A nanobody against an archaeal glutaredoxin domain

The surface covered by this nanobody combined a leucine-rich stretch of helix with neighboring loops that offered both hydrophobic side chains and exposed backbone. It belonged to a glutaredoxin domain-containing protein from Candidatus Methanosuratincola. All structures and outcomes described here were computed, and none was measured in an experiment.

Target sequence: MKIEFFTSETCANCKMLKKHLRAVLGEIGEDYDKVVLEKSIENSEVLAELLMLNIDSVPIIRIGEDIFGWEKLKDRASLKKILMDHKNDFR

Starting nanobody: QVQLVESGGGLVRPGGSLRLSCAASGSTVSDYSVGWYRQAPGKQRELVARIFTNDIIVYADSVKGRFTISRDNAKNAVYLQMNSLKPEDTAVYYCNAISSAVRGGNYWGQGTQVTVSS

Structure prediction before any mutation:
Amino acid sequence: MKIEFFTSETCANCKMLKKHLRAVLGEIGEDYDKVVLEKSIENSEVLAELLMLNIDSVPIIRIGEDIFGWEKLKDRASLKKILMDHKNDFR
Amino acid sequence: QVQLVESGGGLVRPGGSLRLSCAASGSTVSDYSVGWYRQAPGKQRELVARIFTNDIIVYADSVKGRFTISRDNAKNAVYLQMNSLKPEDTAVYYCNAISSAVRGGNYWGQGTQVTVSS
């Protein structure tokens, strides 16, 4: 199971999250390039998927059935807790 | 709960312009991801443009460079500026608002007709 990262090319918070996500995954022994699936909303199929989930902003991380928005993702400690709590799900 | 009312539709010749308005009431429009959809006779409703709560904007490929979505928080409204209109843009245009803060928070207006014809 991969970490789904819904992102946009023009999104500053998405760029910041990418940097933090890569760093925190490294801290917990995971490789961003192996466990993260980037999903750009500029792709129409990705955008449709996001809207079907009733999601109103990016960035978004989905792990299994759990969805996390910027308010929980912007804080590095919160991000690390989310990733640690789901570590068994994205291998 | 938000109520959406579209306006600004009409009849225009190819190459013309129209500005659609989606007036929101009952809630603050900036708390929503707001999109414009359109449906032509015999076709499925399709996304035209969407502005997210963090001001990220996406467009359908068929309207890029011709249409511009914007939000005016003071007027509690979202607009679709439609330039270089083509006959294939003829449709009923609907405003849609989505909020992740409310379960099932997905709201539609009643639509406004846009007709592009010689």
């Amino acid at each position: 199971m991969k970490i789904e990262f819904f992102t946009s090319e023009t999104c500053a918070n998405c760029k910041m999250l990418k940097k933090h996500l890569r760093a925190v995954l490294g801290e917990i022994g995971e490789d961003y390039d192996k466990v993260v699936l980037e999903k750009s909303i500029e792709n129409s199929e990705v955008l449709a998927e996001l809207l079907m989930l009733n999601i109103d902003s990016v960035p978004i991380i989905r792990i299994g059935e759990d969805i996390f928005g910027w308010e929980k993702l912007k804080d590095r400690a919160s991000l690390k807790k989310i990733l640690m709590d789901h570590k068994n799900d994205f291998r | 709960q938000v109520q959406l009312v579209e306006s600004g539709g009409g009849l225009v010749r190819p190459g013309g312009s129209l500005r659609l308005s989606c007036a929101a009431s009952g809630s603050t429009v900036s708390d929503y991801s707001v999109g414009w959809y359109r449906q032509a006779p015999g076709k499925q409703r399709e996304l035209v443009a969407r502005i997210f709560t963090n001001d990220i904007i996406v467009y359908a490929d068929s309207v890029k460079g011709r249409f511009t979505i914007s939000r005016d928080n003071a007027k509690n409204a979202v607009y679709l500026q439609m330039n270089s209109l083509k006959p294939e843009d003829t449709a009923v245009y609907y405003c849609n608002a989505i909020s992740s803060a409310v379960r099932g928070g997905n709201y539609w207006g009643q639509g406004t007709q846009v007709t592009v014809s010689s």

Numbering runs sequentially along each chain rather than following an antibody scheme. Mutations always refer to the binder, and target residues are marked as such.

At the start, the binder's CDR2 loop placed F52 against target I41, L47, L50, L51, D56 and S57, while binder T53 and N54 hydrogen-bonded to the backbone of target D56 and V58, respectively. CDR3 bonded to target N54 and D56. Each design was compared with the parent sequence, the best found up to that point.

1. R50T+S99V ranked worse than the parent sequence. Binder R50 had rested against target L51, and the backbone of S99 had hydrogen-bonded to target N54. Threonine lacks arginine's reach, and a branched valine can restrict a loop, but the variant had no reliable placement from which to judge either effect.

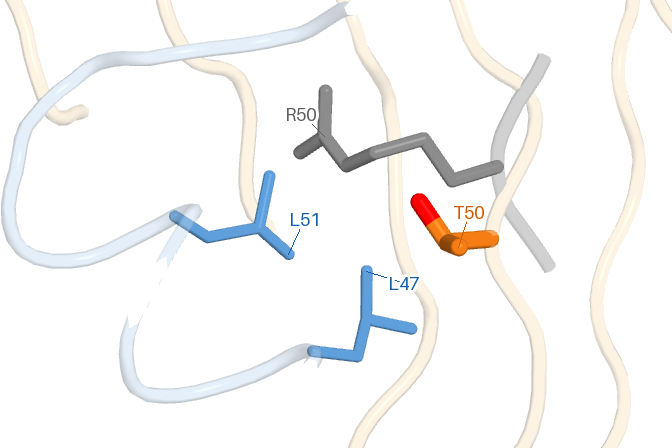
R50T near target L47 and L51, with the old side chain in gray, the new one in orange and target residues in blue. Throughout, dashed lines are the polar contacts of just the one model drawn; the text goes by what most predictions agree on, which may be fewer bonds.

2. D31N+N54V was predicted to bind more weakly. Binder D31 had only grazed target D56, whereas binder N54 had bonded to the backbone of target V58. Valine has no polar group for such a bond, although the uncertain binding geometry left the cause of the decline open.

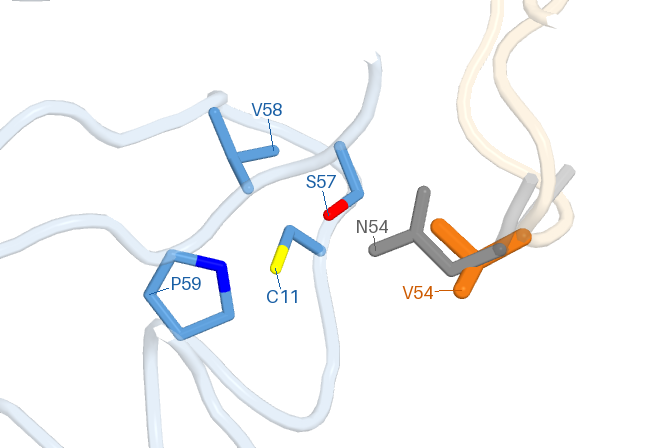
N54V beside target C11, S57, V58 and P59.

3. R50K+S100H was computed to be unfavorable, and the complex could not be modelled with confidence. Lysine kept the charge of binder R50, which had lain against target L51. Histidine replaced a serine that had bonded to target D56 through both backbone and side chain, and its ring may have fitted poorly there.

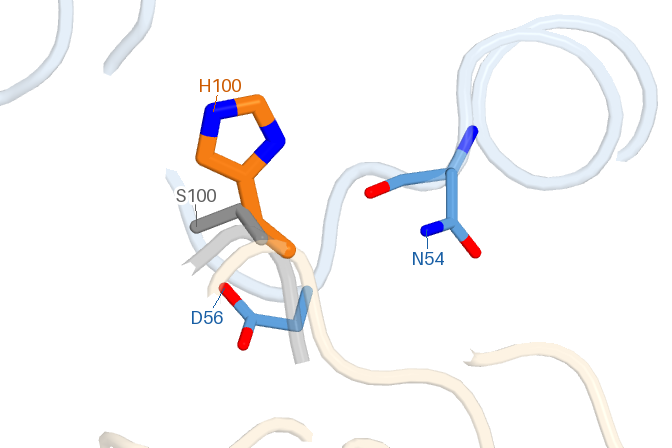
S100H with target N54 and D56.

4. D31N+F52L+G104I ranked about level with the parent sequence, which was retained. Leucine at binder position 52 kept target D56 and S57 and added target V58, but lost the phenyl ring's contacts with target I41 and the helix. Binder I104 packed against target N54, which glycine had hardly reached, while S99 lost its bond to that residue. Binder position 31 remained peripheral. Gains and losses may have cancelled.

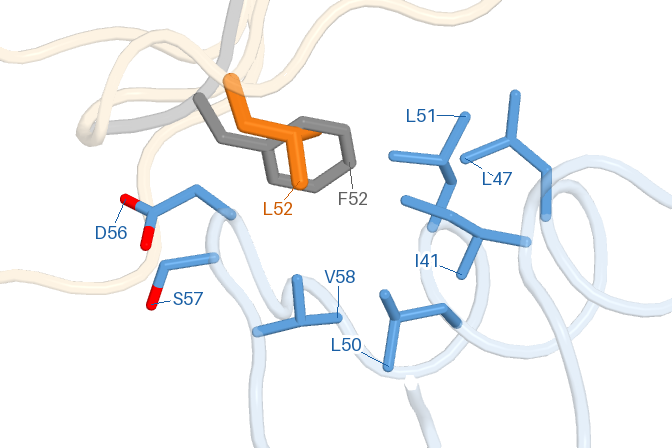
F52L among target I41, L47, L50, L51, D56, S57 and V58.

5. D31K+N54V was expected to hurt binding. It reversed the charge of binder position 31, at the fringe of target D56, and again removed the amide that bonded to the backbone of target V58. No dependable pose emerged. Valine was common to this design and design 2, which cast suspicion on it without isolating it.

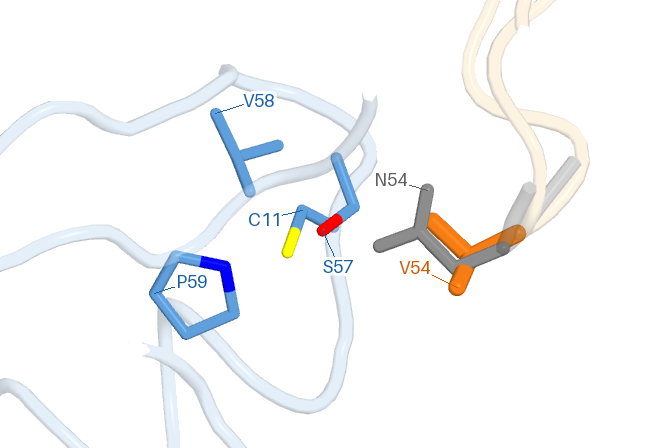
N54V next to target S57, V58 and P59.

6. With N54R+S99R, the nanobody ranked worse. Long, positively charged side chains replaced the small polar residues that had bonded to the backbone of target V58 and to target N54. The model did not settle on a binding mode, so neither arginine could be blamed individually.

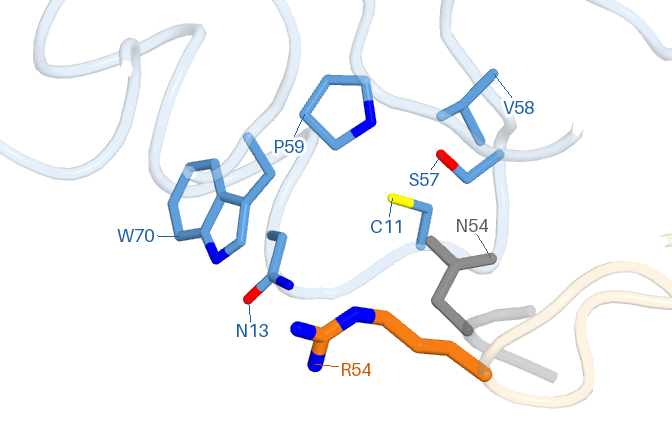
N54R near target C11, N13, V58 and W70.

7. N54F+I56F+V102Y was predicted to weaken binding. In the parent sequence, binder N54 had bonded to target V58, I56 had packed against target C11 and V58, and V102 had skimmed target N54. Aromatic rings at adjacent CDR2 sites may have crowded the target's loops, though the pose was too uncertain to confirm this.

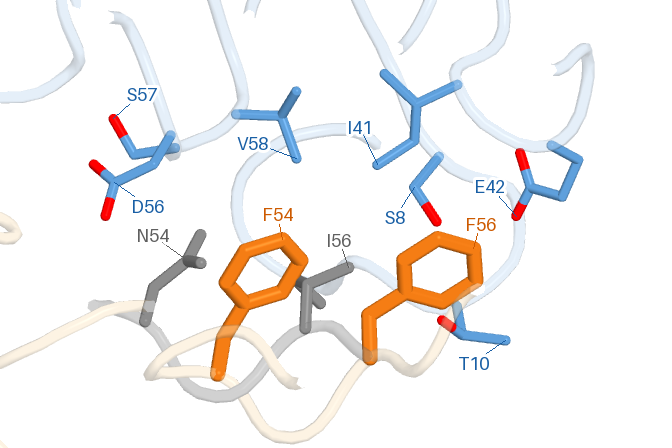
I56F and N54F with target S8, T10, I41, S57 and V58.

8. The computed effect of N54D+S99N was unfavorable, and no trustworthy complex resulted. Aspartate resembles asparagine in shape but cannot normally donate a hydrogen bond, and it brought a negative charge to the site facing the backbone of target V58. Whether binder N99 kept the serine's backbone bond to target N54 was unknown.

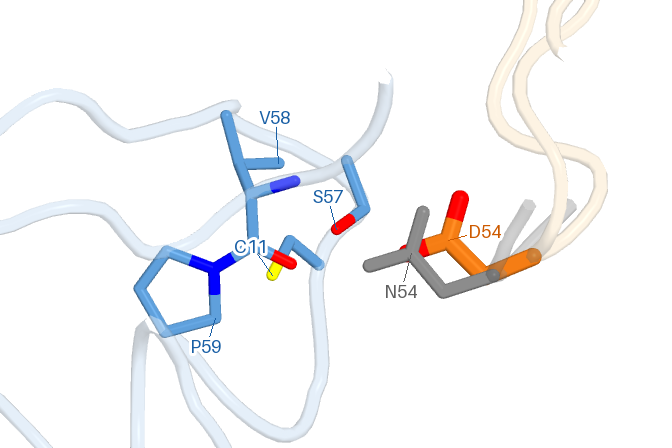
N54D alongside target C11, S57, V58 and P59.

9. N54Q+V58W ranked better and became the parent sequence. Glutamine preserved the amide's hydrogen bond to the backbone of target V58. Binder V58 had touched target I41 and L47, and in this model the tryptophan packed against target L47 alone. A broad indole ring plausibly suited the exposed leucine, but the credit belonged to the pair of mutations.

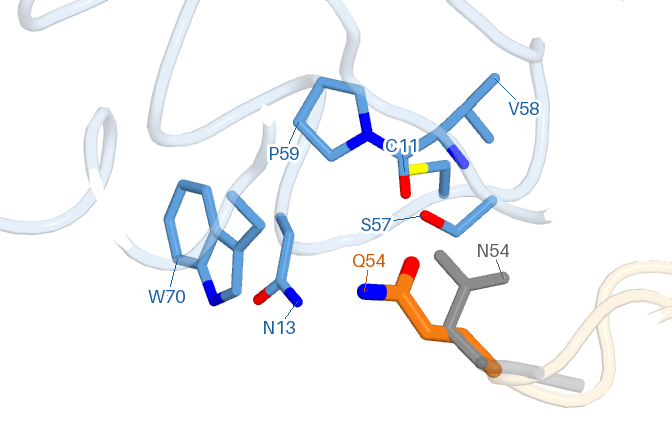
N54Q near target C11, N13, V58 and W70.

10. W58V+S99N+N106D was predicted to bind more weakly than its parent. It withdrew the indole from target L47, altered the residue whose backbone had bonded to target N54, and put a charge at the margin of that same asparagine. Reduced hydrophobic cover was one possible cause, but the new contacts could not be established.

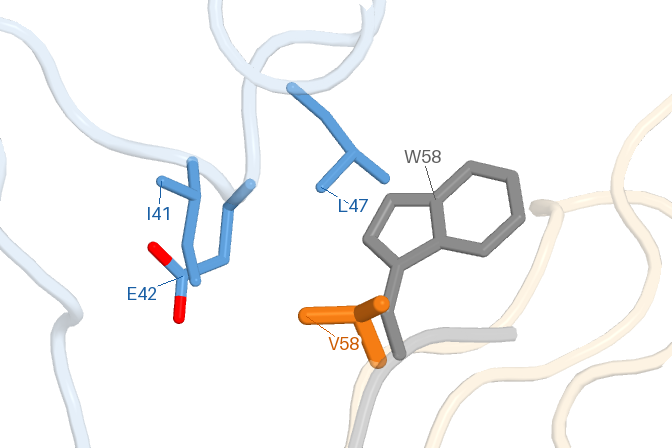
W58V facing target I41, E42 and L47.

11. T53V+Q54G+S99R was expected to help, and all three mutations were carried forward. Binder V53 kept the backbone-to-backbone bond and packing with target D56, giving up the bond from threonine's hydroxyl. Binder G54 made no lasting contact, and R99 only brushed target N54 and D56. Meanwhile, the side chain of binder S100 gained bonds to the backbone of both those target residues. The loops may have settled into a better fit; evidently the bond to target V58 was dispensable in this setting.

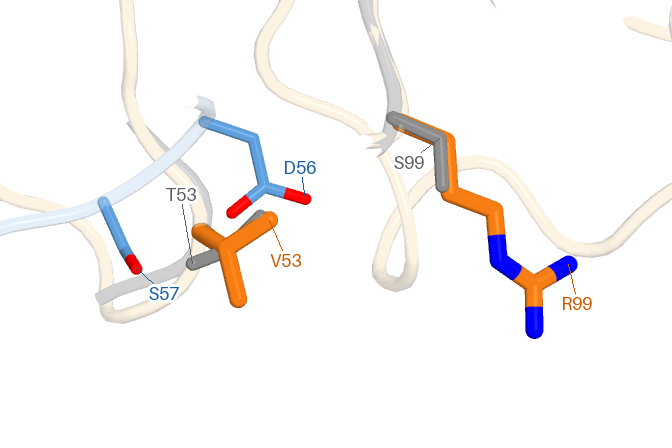
T53V and S99R beside target D56 and S57.

12. V53S+R99N+V102S ranked far worse, with no convincing placement on the target. Binder V53 had packed against target D56, R99 had lain at the edge of the interface, and V102 had made no sustained contact. Serine lacks the branching shared by threonine and valine, so it may have supported the backbone pairing with target D56 less well.

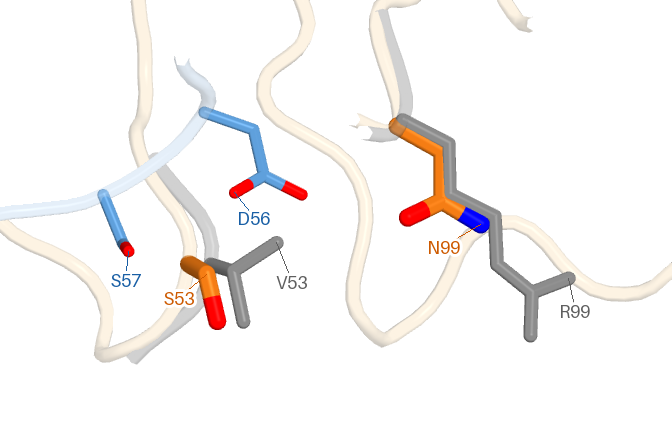
V53S and R99N with target D56 and S57.

13. S100K+N106L was computed to be strongly unfavorable. Binder K100 kept its backbone bond to target D56 but lost all of serine's side-chain bonds to target N54 and D56. Binder position 106 lost its faint touch on target N54, and a contact gained between binder F52 and target L51 did not compensate. The pattern suggested that a short, well-placed hydroxyl mattered more than a positive charge near the aspartate.

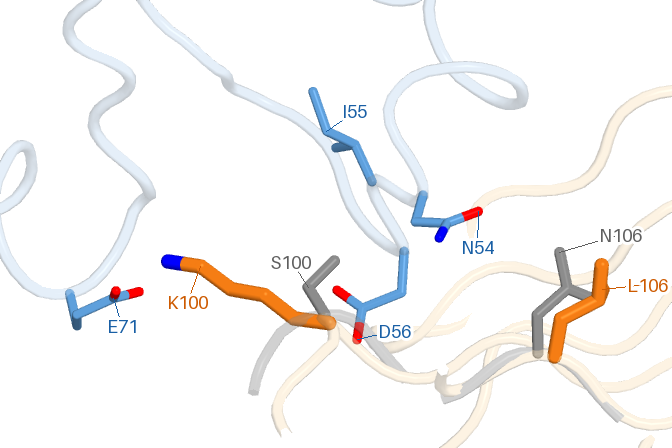
S100K and N106L near target N54, I55, D56 and E71.

14. Binding was predicted to be much weaker with I56R+V102T+G105K. Binder I56 had packed against target C11, whereas V102 had stood clear and G105 had barely reached target N54. A long, charged arginine would be an awkward substitute in that small nonpolar contact, but no confident structure was available to separate it from the CDR3 mutations.

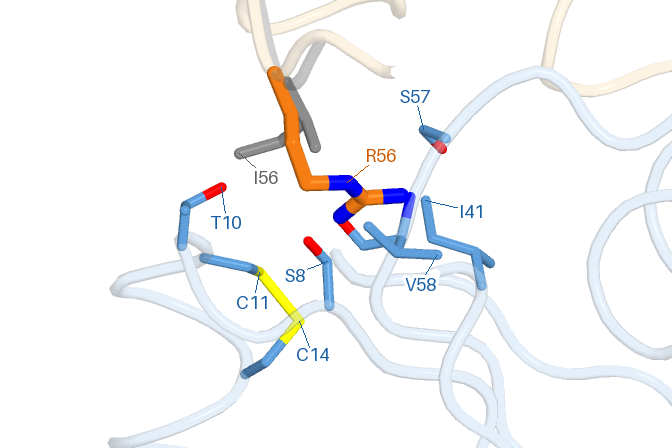
I56R, laid onto the parent's pose, among target S8, T10, C11, C14, I41 and V58.

15. D31N+I56V was predicted to bind more tightly and became the new parent sequence. Binder V56 packed against target C11 and V58, where isoleucine had by then reached only target C11. The smaller side chain may have let CDR2 sit closer. Binder N31 still just grazed target D56, although removing a negative charge near that aspartate could also have contributed.

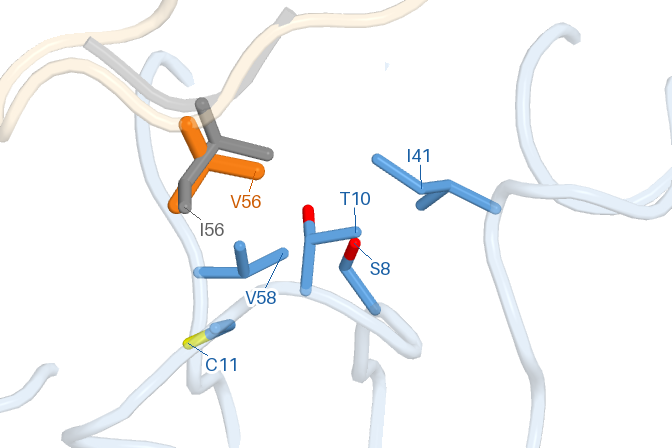
I56V among target S8, T10, C11, I41 and V58.

16. W58V+I98N was expected to hurt considerably. In this parent, binder W58 packed against target I41 and L47 and hydrogen-bonded to the backbone of target I41; valine kept only the packing on target I41. Binder N98 exchanged isoleucine's packing on target N54 for a hydrogen bond, and S100 lost its bonds to the target backbone. Although binder F52 gained target L51, both loops appeared less securely seated.

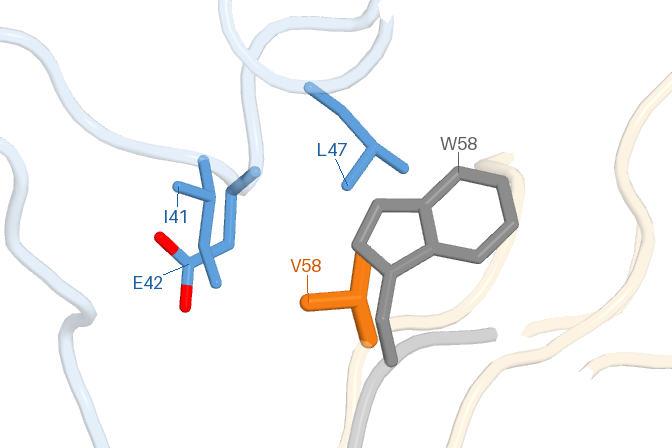
W58V with target I41, E42 and L47.

17. F52Y+G105D ranked far below the parent sequence, and its binding mode was unresolved. Binder F52 had nestled against target I41, L50, D56 and S57, a partly nonpolar site where tyrosine's hydroxyl might have lacked room or a partner. Aspartate also added bulk and charge where binder G105 had skirted target N54.

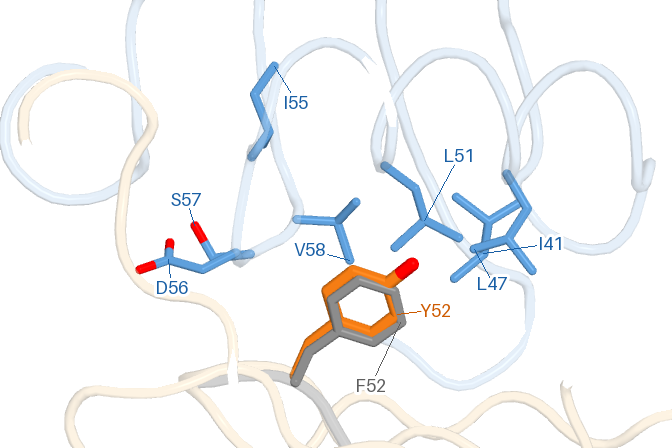
F52Y among target I41, L47, L51, D56, S57 and V58.

18. For F52M+G105N, the prediction was weaker binding. Methionine kept contact with target D56 and S57 but lost target I41 and L50, much as leucine had in design 4. Binder position 105 stayed marginal to target N54. The loss of the ring's hydrophobic reach was therefore the likelier explanation.

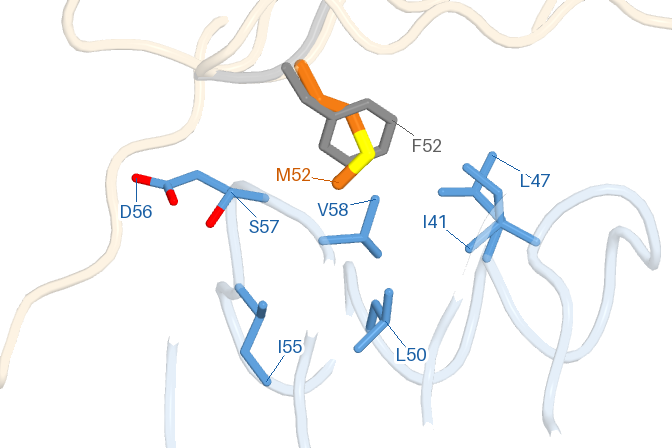
F52M among target I41, L47, L50, D56, S57 and V58.

19. G54D+W58V+R99N was computed to be highly unfavorable, and the nanobody could not be placed reliably. Binder G54 and R99 had made little or no contact, so the clearest sacrifice was the tryptophan's hold on target I41 and L47. Losing glycine's backbone freedom could have added to the cost.

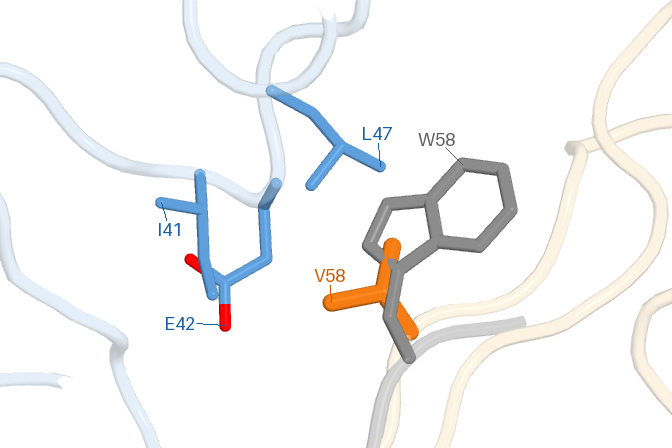
W58V opposite target I41, E42 and L47.

Design 15 was the best overall. It carried D31N+T53V+N54G+I56V+V58W+S99R, ranked far better than the starting nanobody and had a confidently predicted interface.

Final nanobody: QVQLVESGGGLVRPGGSLRLSCAASGSTVSNYSVGWYRQAPGKQRELVARIFVGDVIWYADSVKGRFTISRDNAKNAVYLQMNSLKPEDTAVYYCNAIRSAVRGGNYWGQGTQVTVSS

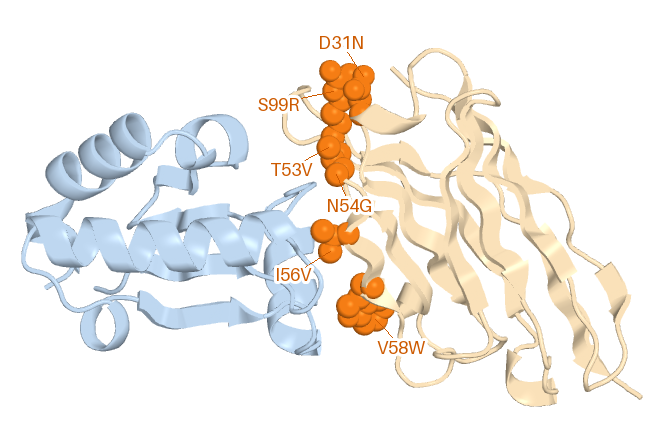
The final complex, with the target in pale blue, the binder in pale orange and the side chains that differ from the start as orange spheres.

The predictions favored broad hydrophobic cover of target I41 and the helix. Binder F52 reached target I41 and L50, and W58 covered target I41 and L47 while bonding to the backbone of the former. Binder L47 and R50 completed the patch against target L47 and L51, respectively. Beside target C11 and V58, a compact nonpolar residue such as valine was favored at binder position 56.

On the target loop spanning N54 to D56, the models favored close-fitting side chains and backbone hydrogen bonds. Binder V53 paired with the backbone of target D56, S33 packed against that aspartate, I98 packed against target N54, and the small hydroxyl of S100 bonded to the backbone of both target residues. Glycine or glutamine at binder position 54 appeared in improved designs.

Within the binder, the predictions argued against shrinking W58, replacing F52, enlarging S100, putting bulk or charge at position 56, and placing charged or hydrophobic side chains at position 54. Asparagine at position 99 also appeared only in designs that ranked worse. Because every design combined mutations, these preferences remained inferences rather than isolated effects.